# Designing a minibinder against Leptospira SCO1/SenC

This site on Leptospira SCO1/SenC posed a problem of mixed chemistry. A small patch of valine, proline and leucine lay between a polar loop and the charged face of a helix. A binder had to cover the nonpolar patch while leaving the surrounding polar groups with either a partner or access to water.

Target sequence: MDLSSAWETDQGKTVTFQKLAGEKFILSVFYTSCKTVCPLVIRDLKEMDRNRTFQNEKIVLVDIDAKDKAIDLENFRKREELNDRWILIRGTEPNIRELAAVLEINYRSNGPEIEHTVGKFEVSEDGQIRKIIERKPVLE

Starting binder, with 64 residues and three helices: QDEDFDFTDEEIAKFYRDFDRFYDERKKKGSGSFQEILREFLKNMPSHERFREYLERFMRDIFQ

Structure prediction before any mutation:
């Protein structure tokens, strides 16, 4: 992953994955018009956080709709009740395409909107990416 | 828009109000993983049948 690419937070600050990867962080994708699946992913991530699956890592959500603006990200933060541990970032179309390829996420406009992709990733301090796969317990 | 085409804002809001209530009640009584609680909710909520059918198309991707 190109860790030096610049992204913009919902507060207008510039960040890079290189700076974020100095500590382990959790990564997922979203877009602000995603009203059905994304709120479930957010709830799942919140539950994993409460269950101490995460050890105070920042949770980075990358907006994959390049048309979304910072105000759209601010509104999403409010709607989903996300506190300051959640880092919402937007980027250019090339940056998003590059990230999608690295994460092996389908990213393209089909008809009226971006194809939905659901994934949770752990990014280690050295920038290694691992998809988080949760196996169900076998219950009797 | 495919995911939003079949659902009004009101339908989506009702789904999340009902799910959040169900989830909070289940957490008070003990535990289940998020995925287990969601699956239980979807099986027992006939008023959300269309939403369940939609999510079943993505269920493997979300919970696997």
């Amino acid at each position: 992953m190109d860790l030096s690419s610049a992204w913009e937070t919902d507060q207008g600050k510039t960040v890079t994955f290189q700076k974020l990867a100095g500590e382990k962080f959790i990564l997922s994708v979203f877009y602000t018009s995603c009203k059905t699946v994304c709120p479930l992913v957010i709830r799942d991530l919140k539950e994993m956080d409460r269950n101490r699956t995460f050890q105070n890592e920042k949770i980075v959500l990358v907006d994959i709709d390049a048309k979304d603006k910072a105000i759209d990200l601010e509104n999403f933060r409010k709607r989903e009740e996300l506190n300051d541990r959640w880092i919402l970032i937007r980027g250019t179309e090339p940056n998003i395409r590059e990230l999608a390829a690295v994460l092996e996420i389908n990213y393209r406009s089909n008809g009226p909107e971006i194809e939905h992709t659901v994934g949770k990733f752990e990014v280690s301090e050295d920038g290694q990416i691992r998809k988080i796969i949760e196996r169900k317990p076998v219950l009797e | 828009q495919d995911e939003d085409f079949d659902f009004t804002d009101e339908e989506i809001a009702k789904f999340y109000r009902d799910f959040d209530r169900f989830y909070d009640e289940r957490k008070k009584k003990g535990s289940g993983s998020f995925q287990e609680i969601l699956r239980e909710f979807l099986k027992n909520m006939p008023s959300h049948e269309r939403f369940r059918e939609y999510l079943e198309r993505f269920m493997r991707d979300i919970f696997q």

All structures and binding outcomes here came from computation, and none was measured in an experiment. Each trial mutated the baseline, meaning the best binder up to that point.

## Trial 1: Y54I

Binder Y54, in helix 3, rested against target T36. In simulations of the complex, the Y54I variant was predicted to bind about as favorably as the baseline, and it was not kept. Isoleucine made no lasting contact, while binder F58 gained one with target V37, which may have offset the loss.

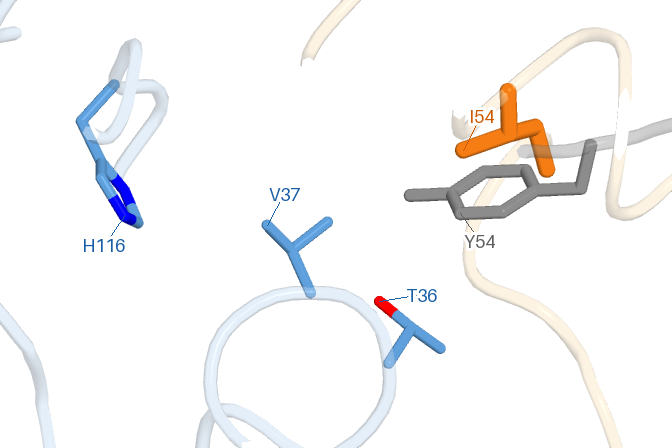
Y54I is shown near target T36, V37 and H116, with the old side chain gray, the new one orange and target residues blue. Throughout, dashed lines are the polar contacts of just the one model drawn; the discussion ignores those that don't recur across predictions.

## Trial 2: Y16E and F34H

Binder Y16, in helix 1, hydrogen-bonded to the backbone of target T36 and L40 and lay against P39, L40 and R43. Binder F34, in helix 2, covered target L40, R43, D44 and E47. Predicted binding after these mutations was greatly reduced, and the baseline stood. The variant could not be placed reliably on the target. Exchanging large aromatics for a carboxylate and a smaller, polar ring probably stripped cover from target L40, though neither mutation could be blamed individually.

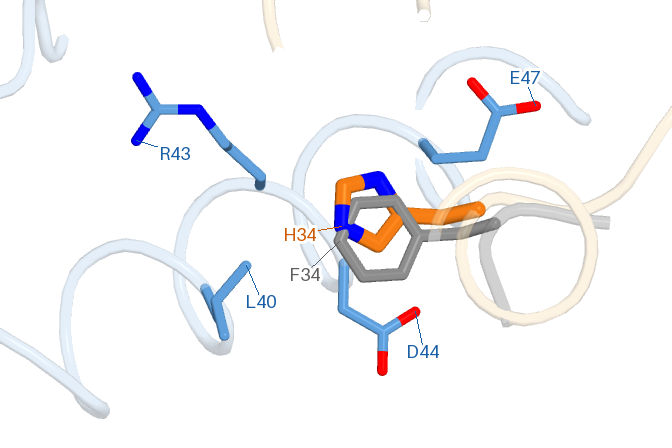
F34H is laid onto the earlier design's pose, beside target L40, R43, D44 and E47.

## Trial 3: Q35L and L55R

Binder Q35, in helix 2, only grazed target D44, E134 and K136, while binder L55, in helix 3, sat against target L40. For this variant, the computed strength of binding shrank sharply, and both mutations were dropped. No trustworthy bound structure emerged. Placing a charged arginine beside a nonpolar leucine was a plausible cause, but Q35L could also have contributed.

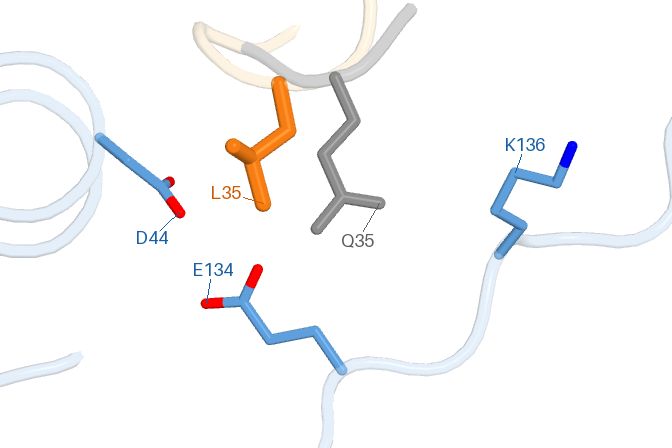
Q35L is overlaid on the earlier design's pose, with target D44, E134 and K136.

## Trial 4: F58I

Binder F58, in helix 3, had no consistent contact with the target. There was reason to expect that F58I made binding neither stronger nor weaker, so phenylalanine stayed. Isoleucine reached target V37, but that nonpolar contact apparently added little in this pose.

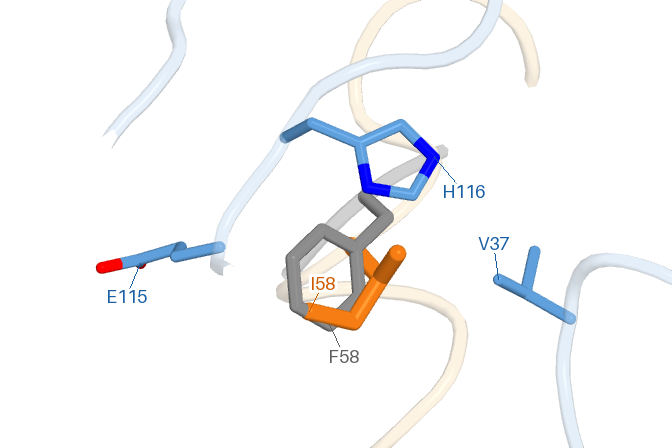
F58I appears with target V37, E115 and H116, the old binder laid onto the new pose.

## Trial 5: D4N and K27N

Binder D4, in the N-terminal loop, had no regular target partner, whereas binder K27, in helix 1, formed a salt bridge with target E47. Carrying D4N and K27N, the binder was predicted to bind like the baseline, which remained in place. N4 stayed unengaged, N27 merely brushed target E47, and binder I12 lost contact with target K35. The salt bridge seemed to be worth little, as is common for ion pairs exposed to water.

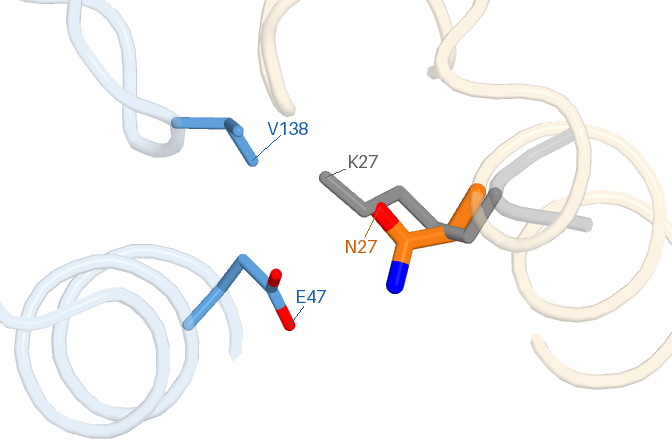
K27N appears with target E47 and V138, the old binder laid onto the new pose.

## Trial 6: E3Y and Y54F

Binder E3, in the N-terminal loop, made no persistent target contact, and binder Y54 leaned on target T36. With E3Y and Y54F, modelled binding stayed put, and neither was adopted. Y3 skimmed target I114, F54 met target T36 and V37, and binder D4 gained a hydrogen bond to target T36. These additions brought no evident benefit, but the result suggested that the tyrosine hydroxyl at position 54 was dispensable.

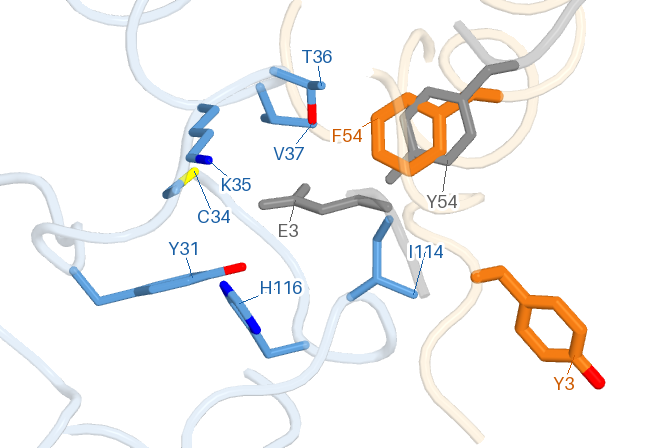
Y54F and E3Y are shown among target Y31, C34, K35, T36, V37, I114 and H116.

## Trial 7: E3A and F15Y

Binder E3 lacked a target partner, and binder F15, in helix 1, lightly touched target L40. The variant with E3A and F15Y was predicted to bind less favorably than the baseline and was set aside. Neither new residue held a contact, and the binder shifted. Binder E36 met target P137 and binder F63 met target D44, but binder Y16 lost its hydrogen bond to the backbone of target L40. A hydroxyl near the nonpolar patch may have unsettled helix 1, although F15Y was not tested alone.

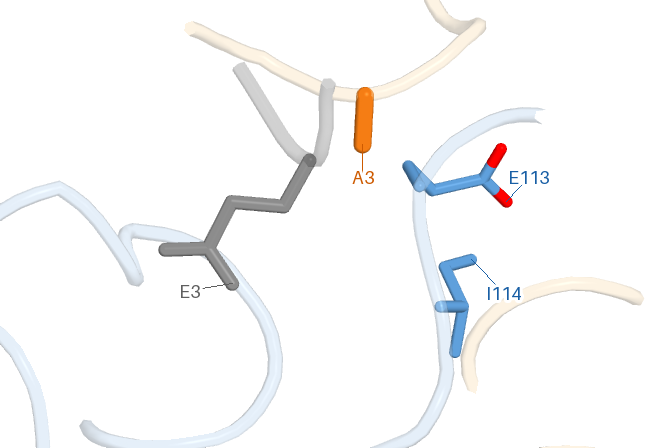
E3A is shown near target E113 and I114, with the old binder overlaid on the new pose.

## Trial 8: Y54M and L55V

These neighbors in helix 3 contacted target T36 and L40, respectively. Predicted binding after Y54M and L55V improved, and the variant became the baseline. In a shifted pose, M54 lay across target T36 and V37, while V55 kept only a glancing contact with target L40. Binder F7 reached target T36, and binder I12 left target K35.

A flexible methionine beside a shorter valine may have let helix 3 settle more comfortably. Neither mutation was isolated, and reaching target V37 was unlikely to be the whole explanation, since F54 had done so in trial 6 without a gain.

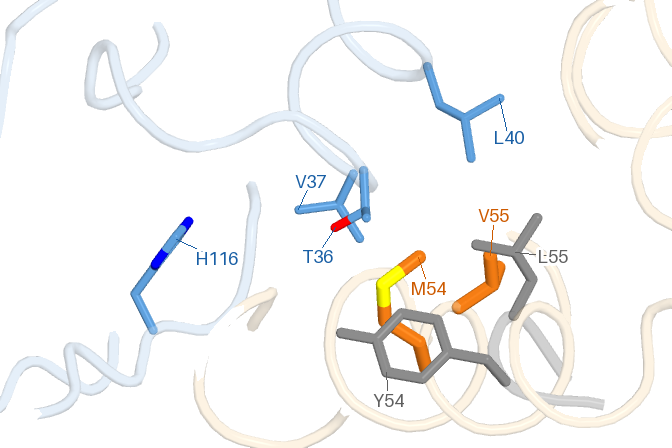
Y54M and L55V are shown with target T36, V37, L40 and H116.

## Trial 9: D2P and Y16L

Binder D2, in the N-terminal loop, grazed target Y31 and T36. Binder Y16 still hydrogen-bonded to the backbone of target T36 and L40 and covered P39, L40 and R43. For this variant, the predicted strength of binding persisted, and the baseline did not change.

P2 had no stable contact, and L16 touched target P39 and R43 without the hydrogen bonds. As the pose moved, binder M54 and F58 replaced binder F34 and L38 against target L40. Binder I12 regained target K35, and binder F51 left target T36. The new packing may have compensated for the lost interactions.

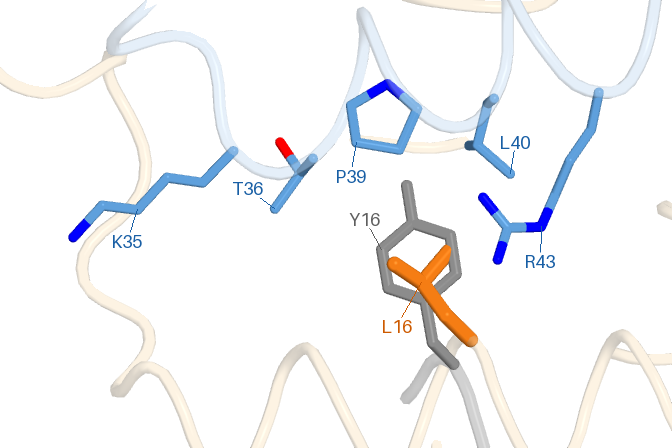
Y16L is shown beside target K35, T36, P39, L40 and R43.

## Trial 10: Y16L and Y23F

Binder Y16 held the same backbone hydrogen bonds and packing, and binder Y23, further along helix 1, hydrogen-bonded to target E47. There was reason to expect that Y16L with Y23F made binding stronger, and both were carried forward.

L16 lay against target P39 and R43, and F23 against target E47. The pose shifted again, bringing binder M54 and F58 onto target L40 in place of binder F15, F34 and L38, and returning binder I12 to target K35. Comparison with trial 9 pointed toward Y23F, though that trial also included D2P. The hydrogen bond to target E47 may have gained little over bonding to water, leaving a plain ring better suited to this pose.

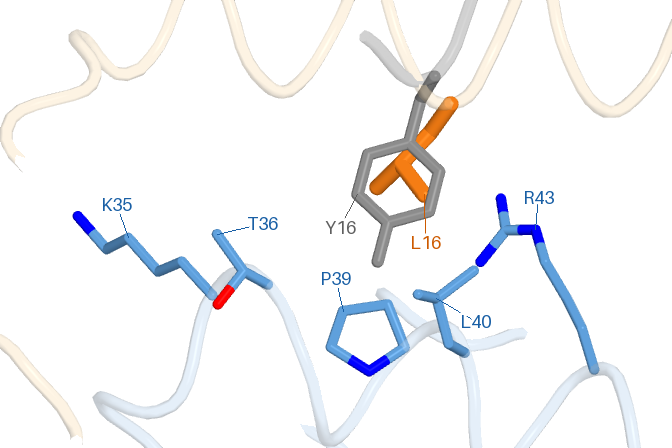
Y16L is drawn with target K35, T36, P39, L40 and R43.

## Trial 11: Q64N

Binder Q64, at the C terminus, made faint contact with target I133. Carrying Q64N, the binder was expected to bind like the baseline, so glutamine remained. N64 brushed target K131, I133 and R135. Shortening an amide side chain at the rim probably changed too little to matter.

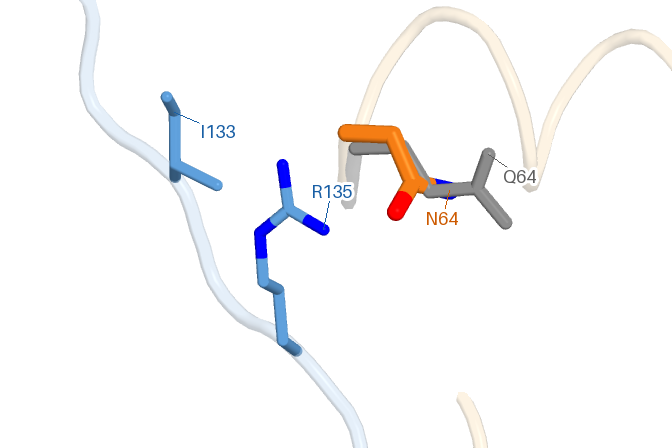
Q64N is shown near target I133 and R135.

## Trial 12: F19L and F34L

Binder F19, in helix 1, lay against target R43, and binder F34, in helix 2, against target R43 and D44. With both changed to leucine, computed binding went down steeply, and the variant was discarded. L19 scarcely reached target L40 and R43, and L34 retained only target D44. The salt bridge from binder K27 to target E47 disappeared, as did the contacts of binder M54 with target V37 and binder I62 with target V41.

Aromatic rings offer arginine a broad face and cation–π attraction, which leucine cannot supply. Losing them around target R43 probably loosened the wider interface, although each ring's share was unresolved.

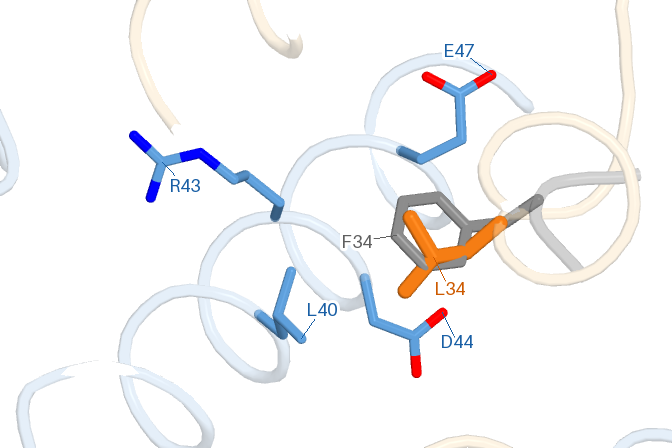
F34L is shown with target L40, R43, D44 and E47.

## Trial 13: F58I

Binder F58, in helix 3, now rested on target L40 and V41. In simulations, the F58I variant was predicted to bind less favorably than the baseline, and it was not retained. I58 touched target V37 and L40 but missed V41. Binder F15, L16 and F34 gained target L40, while binder M54 lost target V37 and L40 and binder I62 lost target G119. The same mutation had been neutral in trial 4, so the larger ring apparently mattered only once the pose had brought it onto the nonpolar patch.

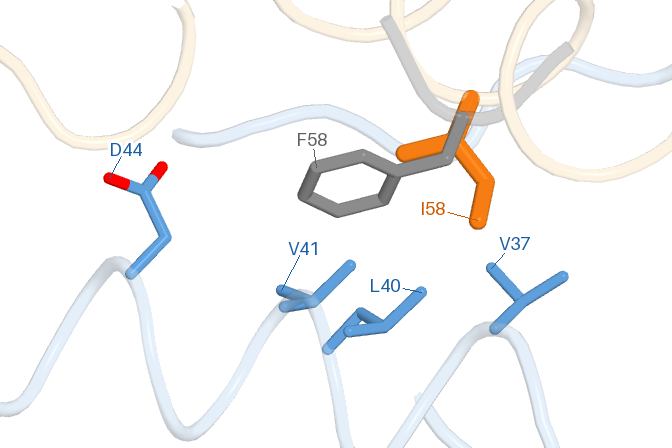
F58I is drawn beside target V37, L40, V41 and D44.

## Trial 14: I12S

Binder I12, in helix 1, pressed against K35 and T36 in the target's loop. Predicted binding after I12S improved, and the mutation entered the baseline. S12 kept contact with target K35 and hydrogen-bonded to target T36. Binder D4 gained a hydrogen bond to the backbone of target K35, and binder F15 settled on target T36 and L40. Binder D9 lost its salt bridge with target K35, and binder M54 left target L40.

This gain belonged to a single mutation. A small hydroxyl-bearing side chain probably suited the polar loop better than a branched hydrocarbon, and may have let its neighbors approach.

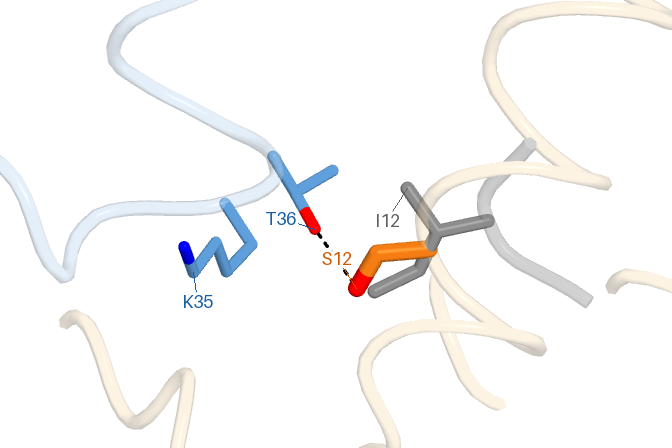
I12S is shown next to target K35 and T36.

## Trial 15: F15M and Q64R

Binder F15 covered target T36 and L40, and binder Q64 just reached target K131. For this variant, the modelled strength of binding shrank, and the baseline was kept. M15 held only target T36, and R64 found no steady partner.

The pose shifted, placing binder M59 on target V37 and L40 and giving binder D61 a salt bridge with target K131. However, binder F58 left target L40 and V41, and binder D4 lost its hydrogen bond to the backbone of target K35. Together with trial 7, this suggested that position 15 preferred a fully nonpolar ring, though both trials included a second mutation.

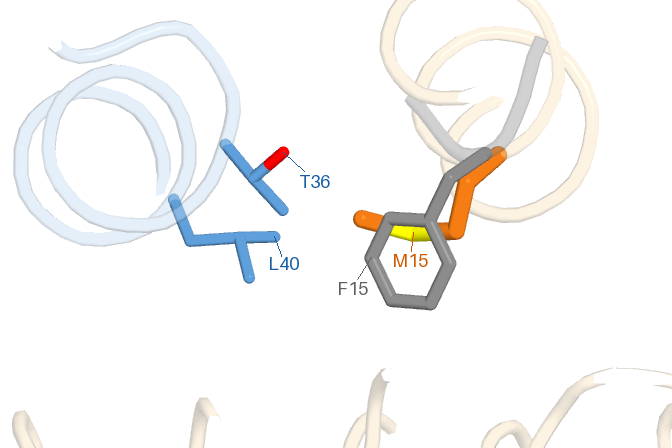
F15M is shown with target T36 and L40.

## Trial 16: Q64N

Binder Q64 had only marginal contact with target K131. There was reason to expect that Q64N left binding about the same, and it was not adopted. N64 grazed target I133 instead. As in trial 11, the terminal amide seemed to contribute little.

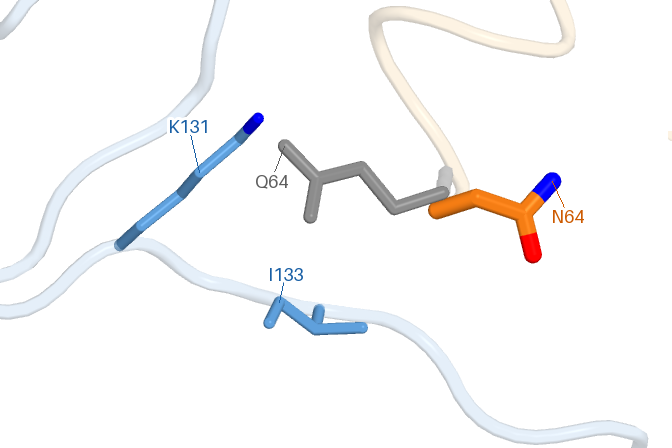
Q64N is drawn near target K131 and I133.

## The final design

The best design came from trial 14 and carried I12S, Y16L, Y23F, Y54M and L55V. It was predicted to bind far better than the starting binder, and its interface was modelled with confidence.

Final sequence: QDEDFDFTDEESAKFLRDFDRFFDERKKKGSGSFQEILREFLKNMPSHERFREMVERFMRDIFQ

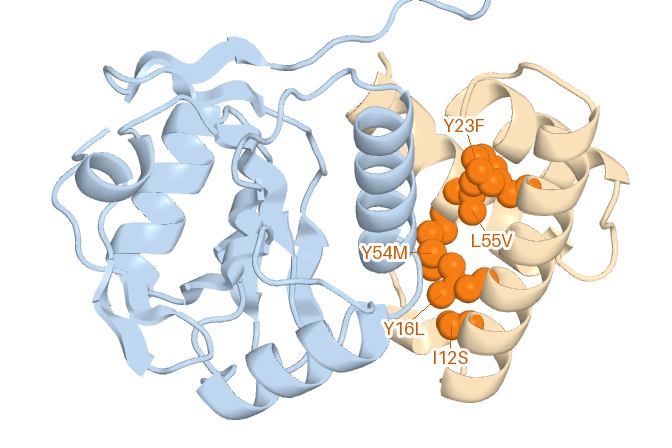
The whole final complex is shown with the target pale blue, the binder pale orange and side chains that differ from the start as orange spheres.

## What this target wanted from a binder

The predictions favored nonpolar cover over target V37, P39, L40 and V41, supplied by binder F15, L16, F19, M54, F58 and I62. They also favored aromatic rings at binder positions 19 and 34 against target R43, which formed a salt bridge with binder D20. Beside target K35 and T36, a small hydrogen-bonding serine at binder position 12 gave the clearest individual gain. Binder M54 with V55, and L16 with F23, were favored as pairs. The salt bridge from binder K27 and the choice of amide at position 64 appeared to matter little.

The predictions argued against replacing binder F19 and F34 together with leucine, or shrinking F58 once it lay on the patch. Charges at binder positions 16 and 55, histidine at 34, and tyrosine or methionine at 15 also looked best avoided, although each was tested only alongside another mutation.